# Reshaping an antibody against a bacterial GIY-YIG domain-containing protein

The target was a bacterial GIY-YIG domain-containing protein: MFRHFYVYIIGNRNLTLYIGVTSNLVKRLFEHKNELVEGFSSKYKLHNLFYFEVFESVDEAIKREKQLKNWHREWKLNLIKKINPEFKDLYSEII

The starting antibody Fv, numbered sequentially along each chain, was: VH: QVQLVQSGAEVKKPGASVKVSCKAFGYDFVVSIVHWVRQAPGQGLEWVGWIFPATGQANYAQKFQGRVTMTRDTSISTAYMELSRLRSDDTAVYYCARYLIAKSALDIWGQGTMVTVSS VL: DIQMTQSPSSVSASVGDRVTIACRASESVYDFLNWYQQRPGKAPQLLIYAASSLQSGVPSRFSGSGSGTDFTLTINSLQPEDFATYYCQQSYRTPYTFGGGTKLEIK

The two are predicted to dock like this:
């Protein structure tokens, strides 16, 4: 079974960041926005989609997610700024 | 207003290349996947591929692998499709379209670019 | 590749008629099935996505149904502007293949 896979970065006003991977980006963002995902993202109210990447391979998506989770905070912020320098919530662009 | 505006019609000889442009207005081009679809005269729609402007990653139908290249210039919100080693059966209208993730569908289409390949 | 088969290839109908167009996928595409309308000389336009959801601005006389491999577009009470070619498309996995089209002509 073959679908798109998304590696995404969400955050809050303070730019606390969380990295995840999903096969259904819109549903996963809805869950984060409604705090239906227990743990770090609900604790810090990480509701805004700052960045995402698209993959055809689940293995490549998981590898990328793990890579980004190991990055320094400044590297993640710089990655976001390349395409979203104002740190806008990109959710409106995917729905 | 949200729209995609494509470059004008092209007439090419066999063996040449063509590069079609597709400029986006009214939405965030960088984070919106662009698909390319073609239609030979009197024929149906044929999917060519897609490009994700943020990363430049593209995916092509196998039929076009090795002859098509999809690129973009995010500074002018423009996607490109280049088709090389043209032959007469590449004569078609080439469309760009925005893929909207929530719908998994092509919700905004360019007006089309006629490419005619003749000797 | 997922093959998409539409039937009929053409249909002749009158204003006010009800028309049904079929689309079959060679393997399950779940509900990742879209319908497009193309008027002569124009770009295609999205009518229905996710098998049954109407795109914004599409009249309620259009409806879609089905899931898995068998899908149907229904047009109730045809209007003059509905005479066009209709395409199904699966958006489950690349290549995102289209059906061969159904040309709807005025009788």
């Amino acid at each position: 079974m073959f679908r798109h896979f998304y590696v995404y970065i969400i955050g809050n006003r303070n730019l606390t960041l969380y990295i995840g991977v999903t096969s259904n980006l819109v549903k996963r963002l809805f869950e984060h926005k409604n705090e239906l995902v227990e743990g770090f993202s609900s604790k810090y109210k990480l509701h805004n989609l700052f960045y995402f990447e698209v993959f055809e391979s689940v293995d490549e998506a998981i590898k990328r997610e793990k890579q980004l989770k190991n990055w320094h905070r400044e590297w993640k912020l710089n990655l976001i700024k390349k395409i979203n320098p104002e740190f806008k919530d990109l959710y409106s662009e995917i729905i | 207003q949200v729209q995609l505006v494509q470059s004008g019609a092209e007439v090419k000889k066999p063996g040449a290349s063509v590069k079609v442009s597709c400029k986006a207005f009214g939405y965030d081009f960088v984070v919106s996947i662009v698909h390319w679809v073609r239609q030979a005269p009197g024929q149906g729609l044929e999917w060519v591929g897609w490009i994700f402007p943020a990363t430049g990653q593209a995916n092509y139908a196998q039929k076009f692998q090795g002859r098509v290249t999809m690129t973009r210039d995010t500074s002018i919100s423009t996607a490109y499709m280049e088709l090389s080693r043209l032959r007469s059966d590449d004569t078609a209208v080439y469309y760009c379209a925005r893929y909207l993730i929530a719908k998994s569908a092509l919700d905004i289409w360019g007006q089309g670019t006629m490419v005619t390949v003749s000797s | 590749d997922i093959q998409m088969t539409q039937s009929p290839s053409s249909v002749s109908a009158s204003v006010g008629d009800r028309v049904t167009i079929a689309c079959r996928a060679s393997e399950s595409v779940y509900d990742f099935l879209n319908w497009y309308q193309q008027r002569p000389g124009k770009a295609p336009q999205l009518l229905i996505y996710a098998a049954s959801s109407l795109q914004s601005g599409v009249p309620s006389r259009f409806s879609g149904s089905g899931s898995g491999t068998d899908f149907t577009l229904t047009i109730n009470s045809l209007q003059p502007e509905d005479f066009a070619t209709y395409y199904c498309q699966q958006s489950y996995r690349t290549p995102y293949t289209f059906g061969g089209g159904t040309k709807l002509e005025i009788k």

All structures and binding effects described here were predicted by computation, and none was measured experimentally.

## Heavy CDR2 and the target's strand

In the first round, heavy F52->V was predicted to be very harmful to binding. The phenylalanine had rested against target F52 and V54, and with valine the complex could not be modelled reliably. The shorter side chain probably could not cover this hydrophobic patch.

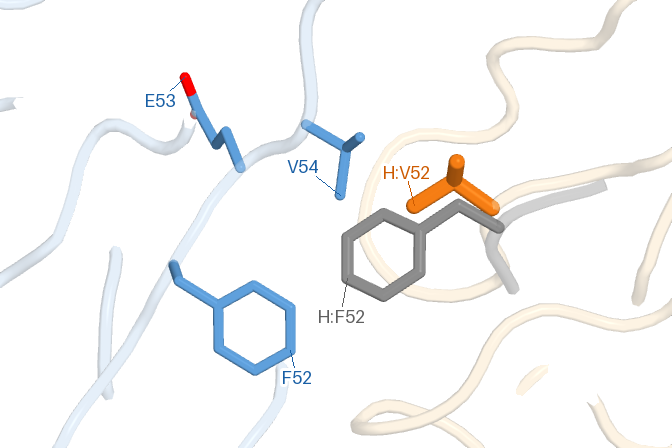
Heavy F52->V, with the old side chain in gray, the new one in orange and target F52, E53 and V54 in blue. Each close-up shows one of several predicted models, with close polar atoms joined by dashes; the description keeps to bonds found in a majority of the models.

Computationally, the binder carrying heavy A54->V bound comparably to the starting design, which was retained. Alanine had touched target I83, whereas valine met target Y51, and heavy F52 gained contact with target E53. The exchange seemed roughly even.

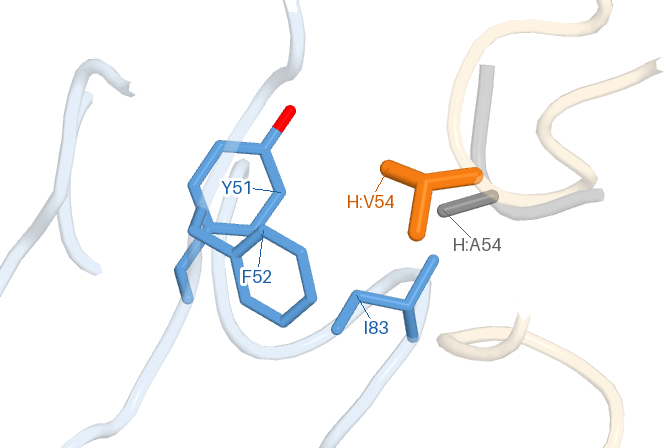
Heavy A54->V beside target Y51, F52 and I83.

## Heavy CDR3, neighboring loops and the target's termini

The heavy L100->Y/I101->L variant was predicted to bind far worse than the start. Heavy L100 had lain against target I94 and I95, and heavy I101 against target Y6, F52 and I94. The variant had no dependable binding geometry, and this round alone could not apportion the blame.

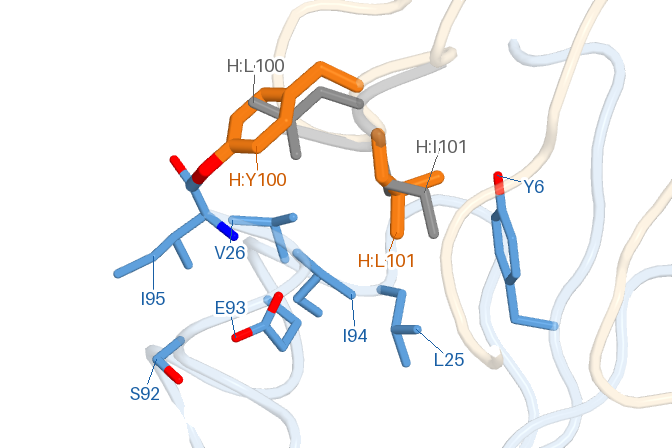
Heavy L100->Y/I101->L among target Y6, L25, I94 and I95.

For predicted binding, heavy A102->S/light Y92->I was inconsequential, and neither substitution was kept. Serine preserved alanine's backbone hydrogen bond to target I94 and its contact with target I95, adding hydrogen bonds to the backbone of both. Light I92 touched target M1, as tyrosine had. The new bonds may only have replaced bonds to water.

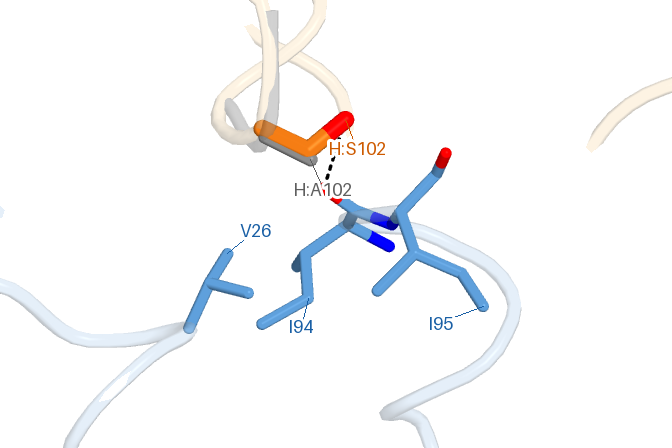
Heavy A102->S near target V26, I94 and I95.

In the model, the binder with light Y30->F bound comparably to the start and was set aside. Removing the hydroxyl cost the ring its steady contact with target M1, suggesting that this contact contributed little.

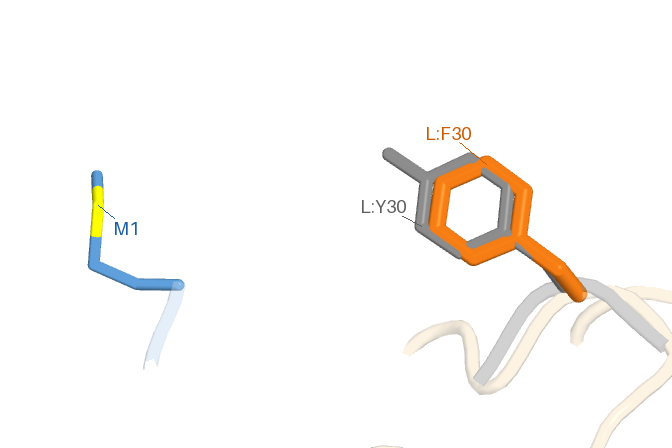
Light Y30->F beside target M1.

The variant with heavy L100->Y alone was predicted to bind far worse. Leucine had nestled against target I94 and I95, but with tyrosine the antibody could not be placed with confidence. A large ring with a polar tip apparently did not fit these aliphatic neighbors.

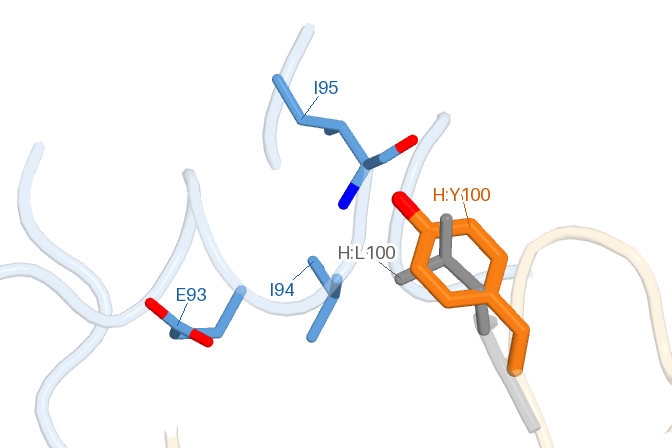
Heavy L100->Y with target E93, I94 and I95.

On its own, heavy I101->L was very harmful to modelled binding. Leucine kept the contacts with target Y6 and I94 but traded target F52 for L25. Because the two side chains are isomers, the loss probably came from where they branch.

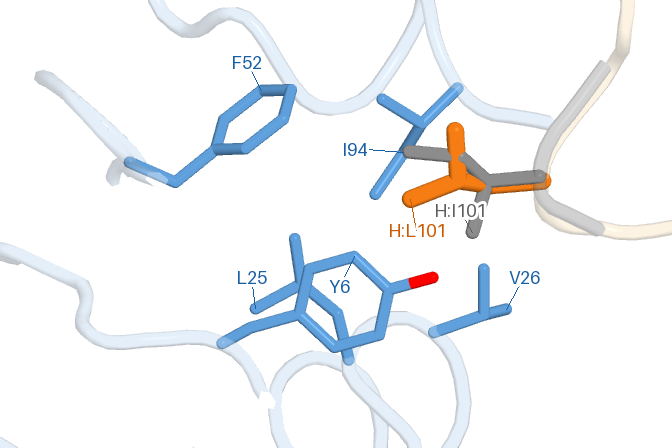
Heavy I101->L among target Y6, L25, F52 and I94.

Computationally, the binder carrying heavy I33->L/Y99->F bound unfavorably compared with the start. Heavy I33 had leaned on target V54 and heavy Y99 had grazed target H4, while neither replacement held a steady contact. Losing the hydrophobic contact with V54 was a plausible cause, though neither substitution was tested alone.

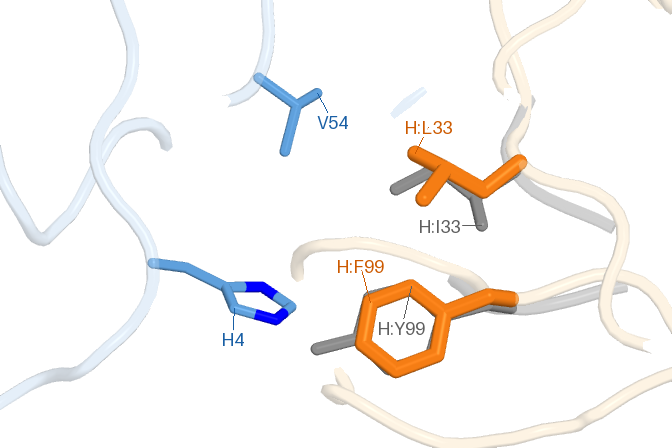
Heavy I33->L/Y99->F near target H4 and V54.

## The CDR3 and CDR1 loops of both chains

The light T94->S variant was predicted to bind better and became the best design so far. Threonine had only brushed target E56, and serine, a methyl group smaller, brushed both target F2 and E56. These faint contacts did not explain the gain.

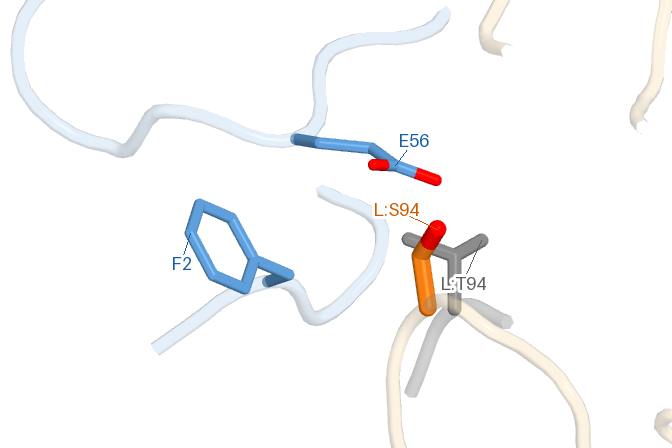
Light T94->S beside target F2 and E56.

On that background, heavy A102->K made little difference to predicted binding and was dropped. Like alanine, lysine touched target I95 and formed a backbone hydrogen bond with target I94. Reliance on the main chain could explain why both lysine and serine were tolerated here.

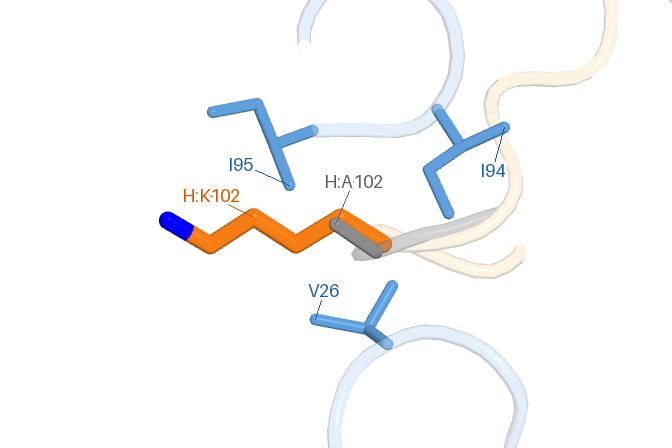
Heavy A102->K near target V26, I94 and I95.

In the calculations, the binder with heavy D28->L bound favorably compared with the best design so far, and the substitution was carried forward. Aspartate had held a negative charge close to target E93. Leucine still lay against that glutamate and hydrogen-bonded to it through the backbone, so relief of charge repulsion was the likely benefit. The gain came despite heavy A54 losing its packing against target I83.

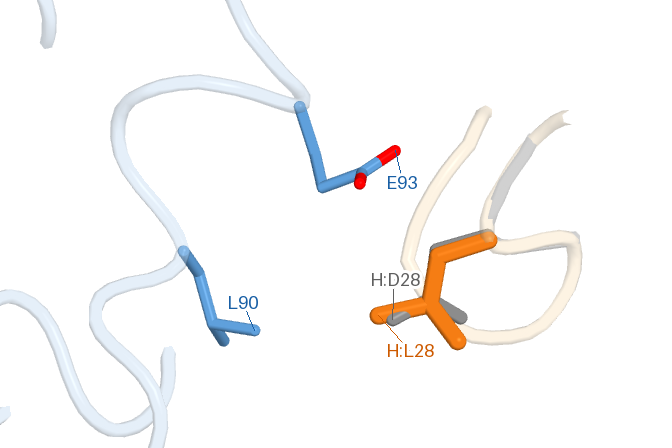
Heavy D28->L with target L90 and E93.

The light F32->L variant was predicted to bind about as well and was not adopted. In the best design so far, the phenylalanine had no persistent target contact. Leucine reached target F2, but this hydrophobic contact near the target's N-terminus apparently added little.

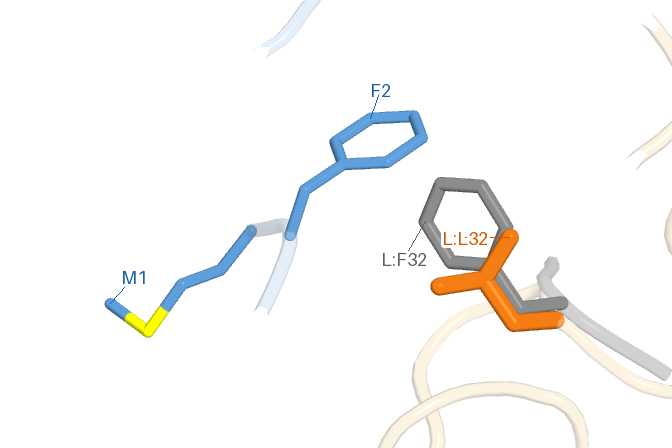
Light F32->L beside target M1 and F2.

For modelled binding, heavy S104->R was inconsequential, so serine stayed. Neither residue engaged the target steadily, leaving the added charge without an evident partner. Heavy W50 lost contact with target V54 at no clear cost.

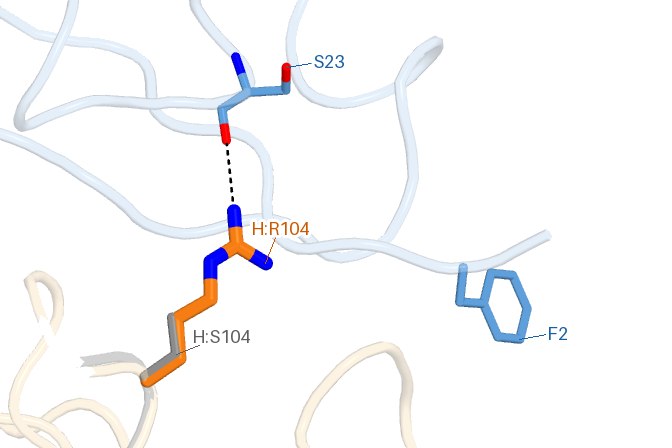
Heavy S104->R with target F2 and S23.

## Heavy CDR2 and the light-chain loops

Computationally, the binder carrying heavy A54->F bound unfavorably compared with the best design so far. Alanine had only skimmed target I83, whereas phenylalanine pressed against target Y51, K82 and I83, and heavy T55 lost contact with target E53. Since valine had been tolerated earlier, the larger ring may have pushed the loop out of position.

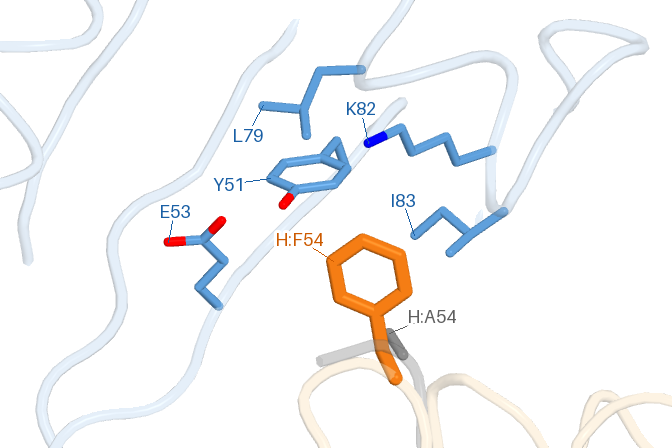
Heavy A54->F among target Y51, E53, K82 and I83.

The heavy F52->Y/light Y92->P variant was predicted to bind better, and both substitutions were kept. Heavy Y52 preserved the ring's contacts with target F52 and V54 and added a hydrogen bond to the backbone of target F52. At light 92, contact with target M1 gave way to a backbone hydrogen bond with target R3, perhaps because proline constrained the loop. Either substitution, or both, could have produced the gain.

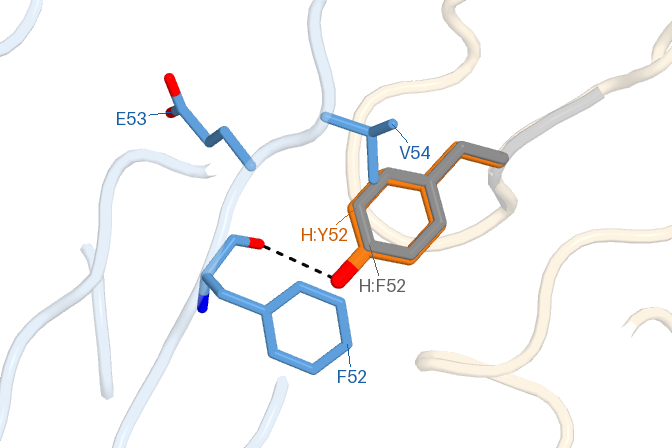
Heavy F52->Y beside target F52, E53 and V54.

Light E27->V was inconsequential for predicted binding and was left out. Neither side chain made lasting contact with the target. Heavy Y99 lost its packing against target H4 and light P92 its hydrogen bond to target R3, suggesting that neither interaction was essential.

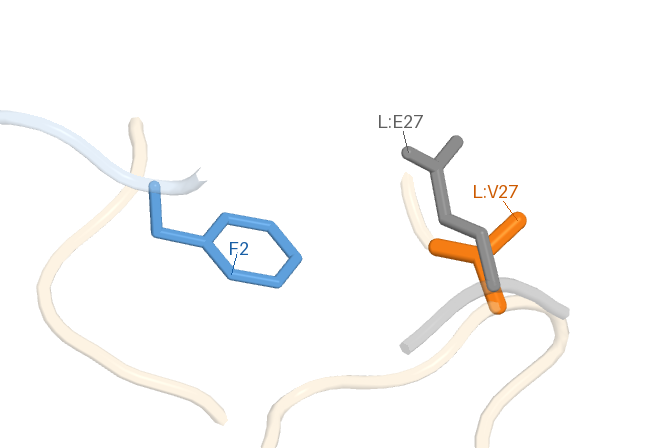
Light E27->V with target F2.

In the model, the binder carrying light R93->S/Y96->G bound comparably to the best design so far and did not replace it. Light R93 had grazed target F2, and light Y96 had hydrogen-bonded to target H4 and E56. Neither replacement held a steady contact, while heavy Y52 gained one with target E53. The lost bonds were perhaps worth little, or were offset.

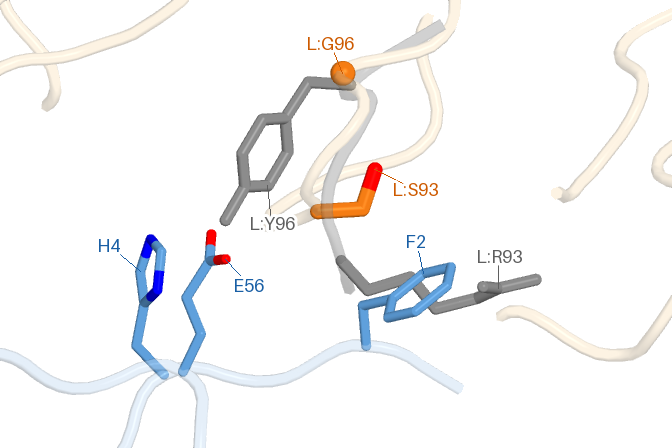
Light R93->S/Y96->G near target F2, H4 and E56.

## The whole interface

The overall best design combined heavy D28->L/F52->Y with light Y92->P/T94->S. It was predicted to bind far better than the start, with a confidently modelled interface.

Its sequence was: VH: QVQLVQSGAEVKKPGASVKVSCKAFGYLFVVSIVHWVRQAPGQGLEWVGWIYPATGQANYAQKFQGRVTMTRDTSISTAYMELSRLRSDDTAVYYCARYLIAKSALDIWGQGTMVTVSS VL: DIQMTQSPSSVSASVGDRVTIACRASESVYDFLNWYQQRPGKAPQLLIYAASSLQSGVPSRFSGSGSGTDFTLTINSLQPEDFATYYCQQSPRSPYTFGGGTKLEIK

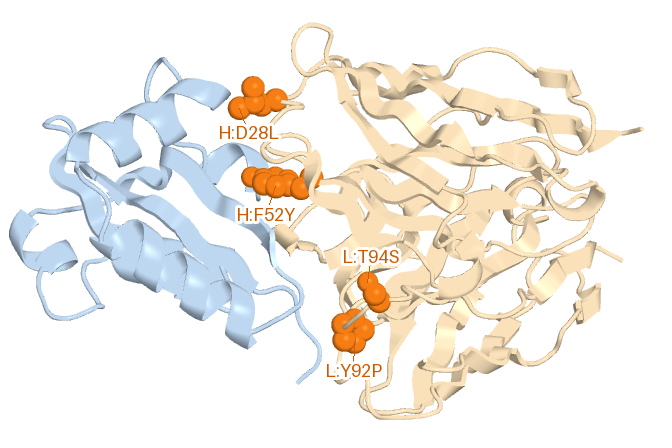
The final complex, with the target in pale blue, the binder in pale orange and the side chains that differ from the start as orange spheres.

The predictions favored closely fitted hydrophobic side chains on the heavy chain: leucine at 100 against target I94 and I95, isoleucine at 101 against target Y6, F52 and I94, and an aromatic ring at 52 over target F52 and V54. Tyrosine at heavy 52, proline at light 92 and keeping isoleucine at heavy 33 had support only from paired substitutions.

Around that core, they preferred uncharged leucine to aspartate at heavy 28, beside target E93, and serine to threonine at light 94. In the final model, that serine hydrogen-bonded to target E56, as did heavy W50, heavy N59 and light Y96. Heavy 102, which bonded through its backbone, tolerated different side chains, as did several light-chain positions facing the target's N-terminus.

The choices to avoid, by these predictions, were a negative charge beside target E93, bulky rings at heavy 54 or 100, a small side chain such as valine at heavy 52, and even a shift in branching at heavy 101.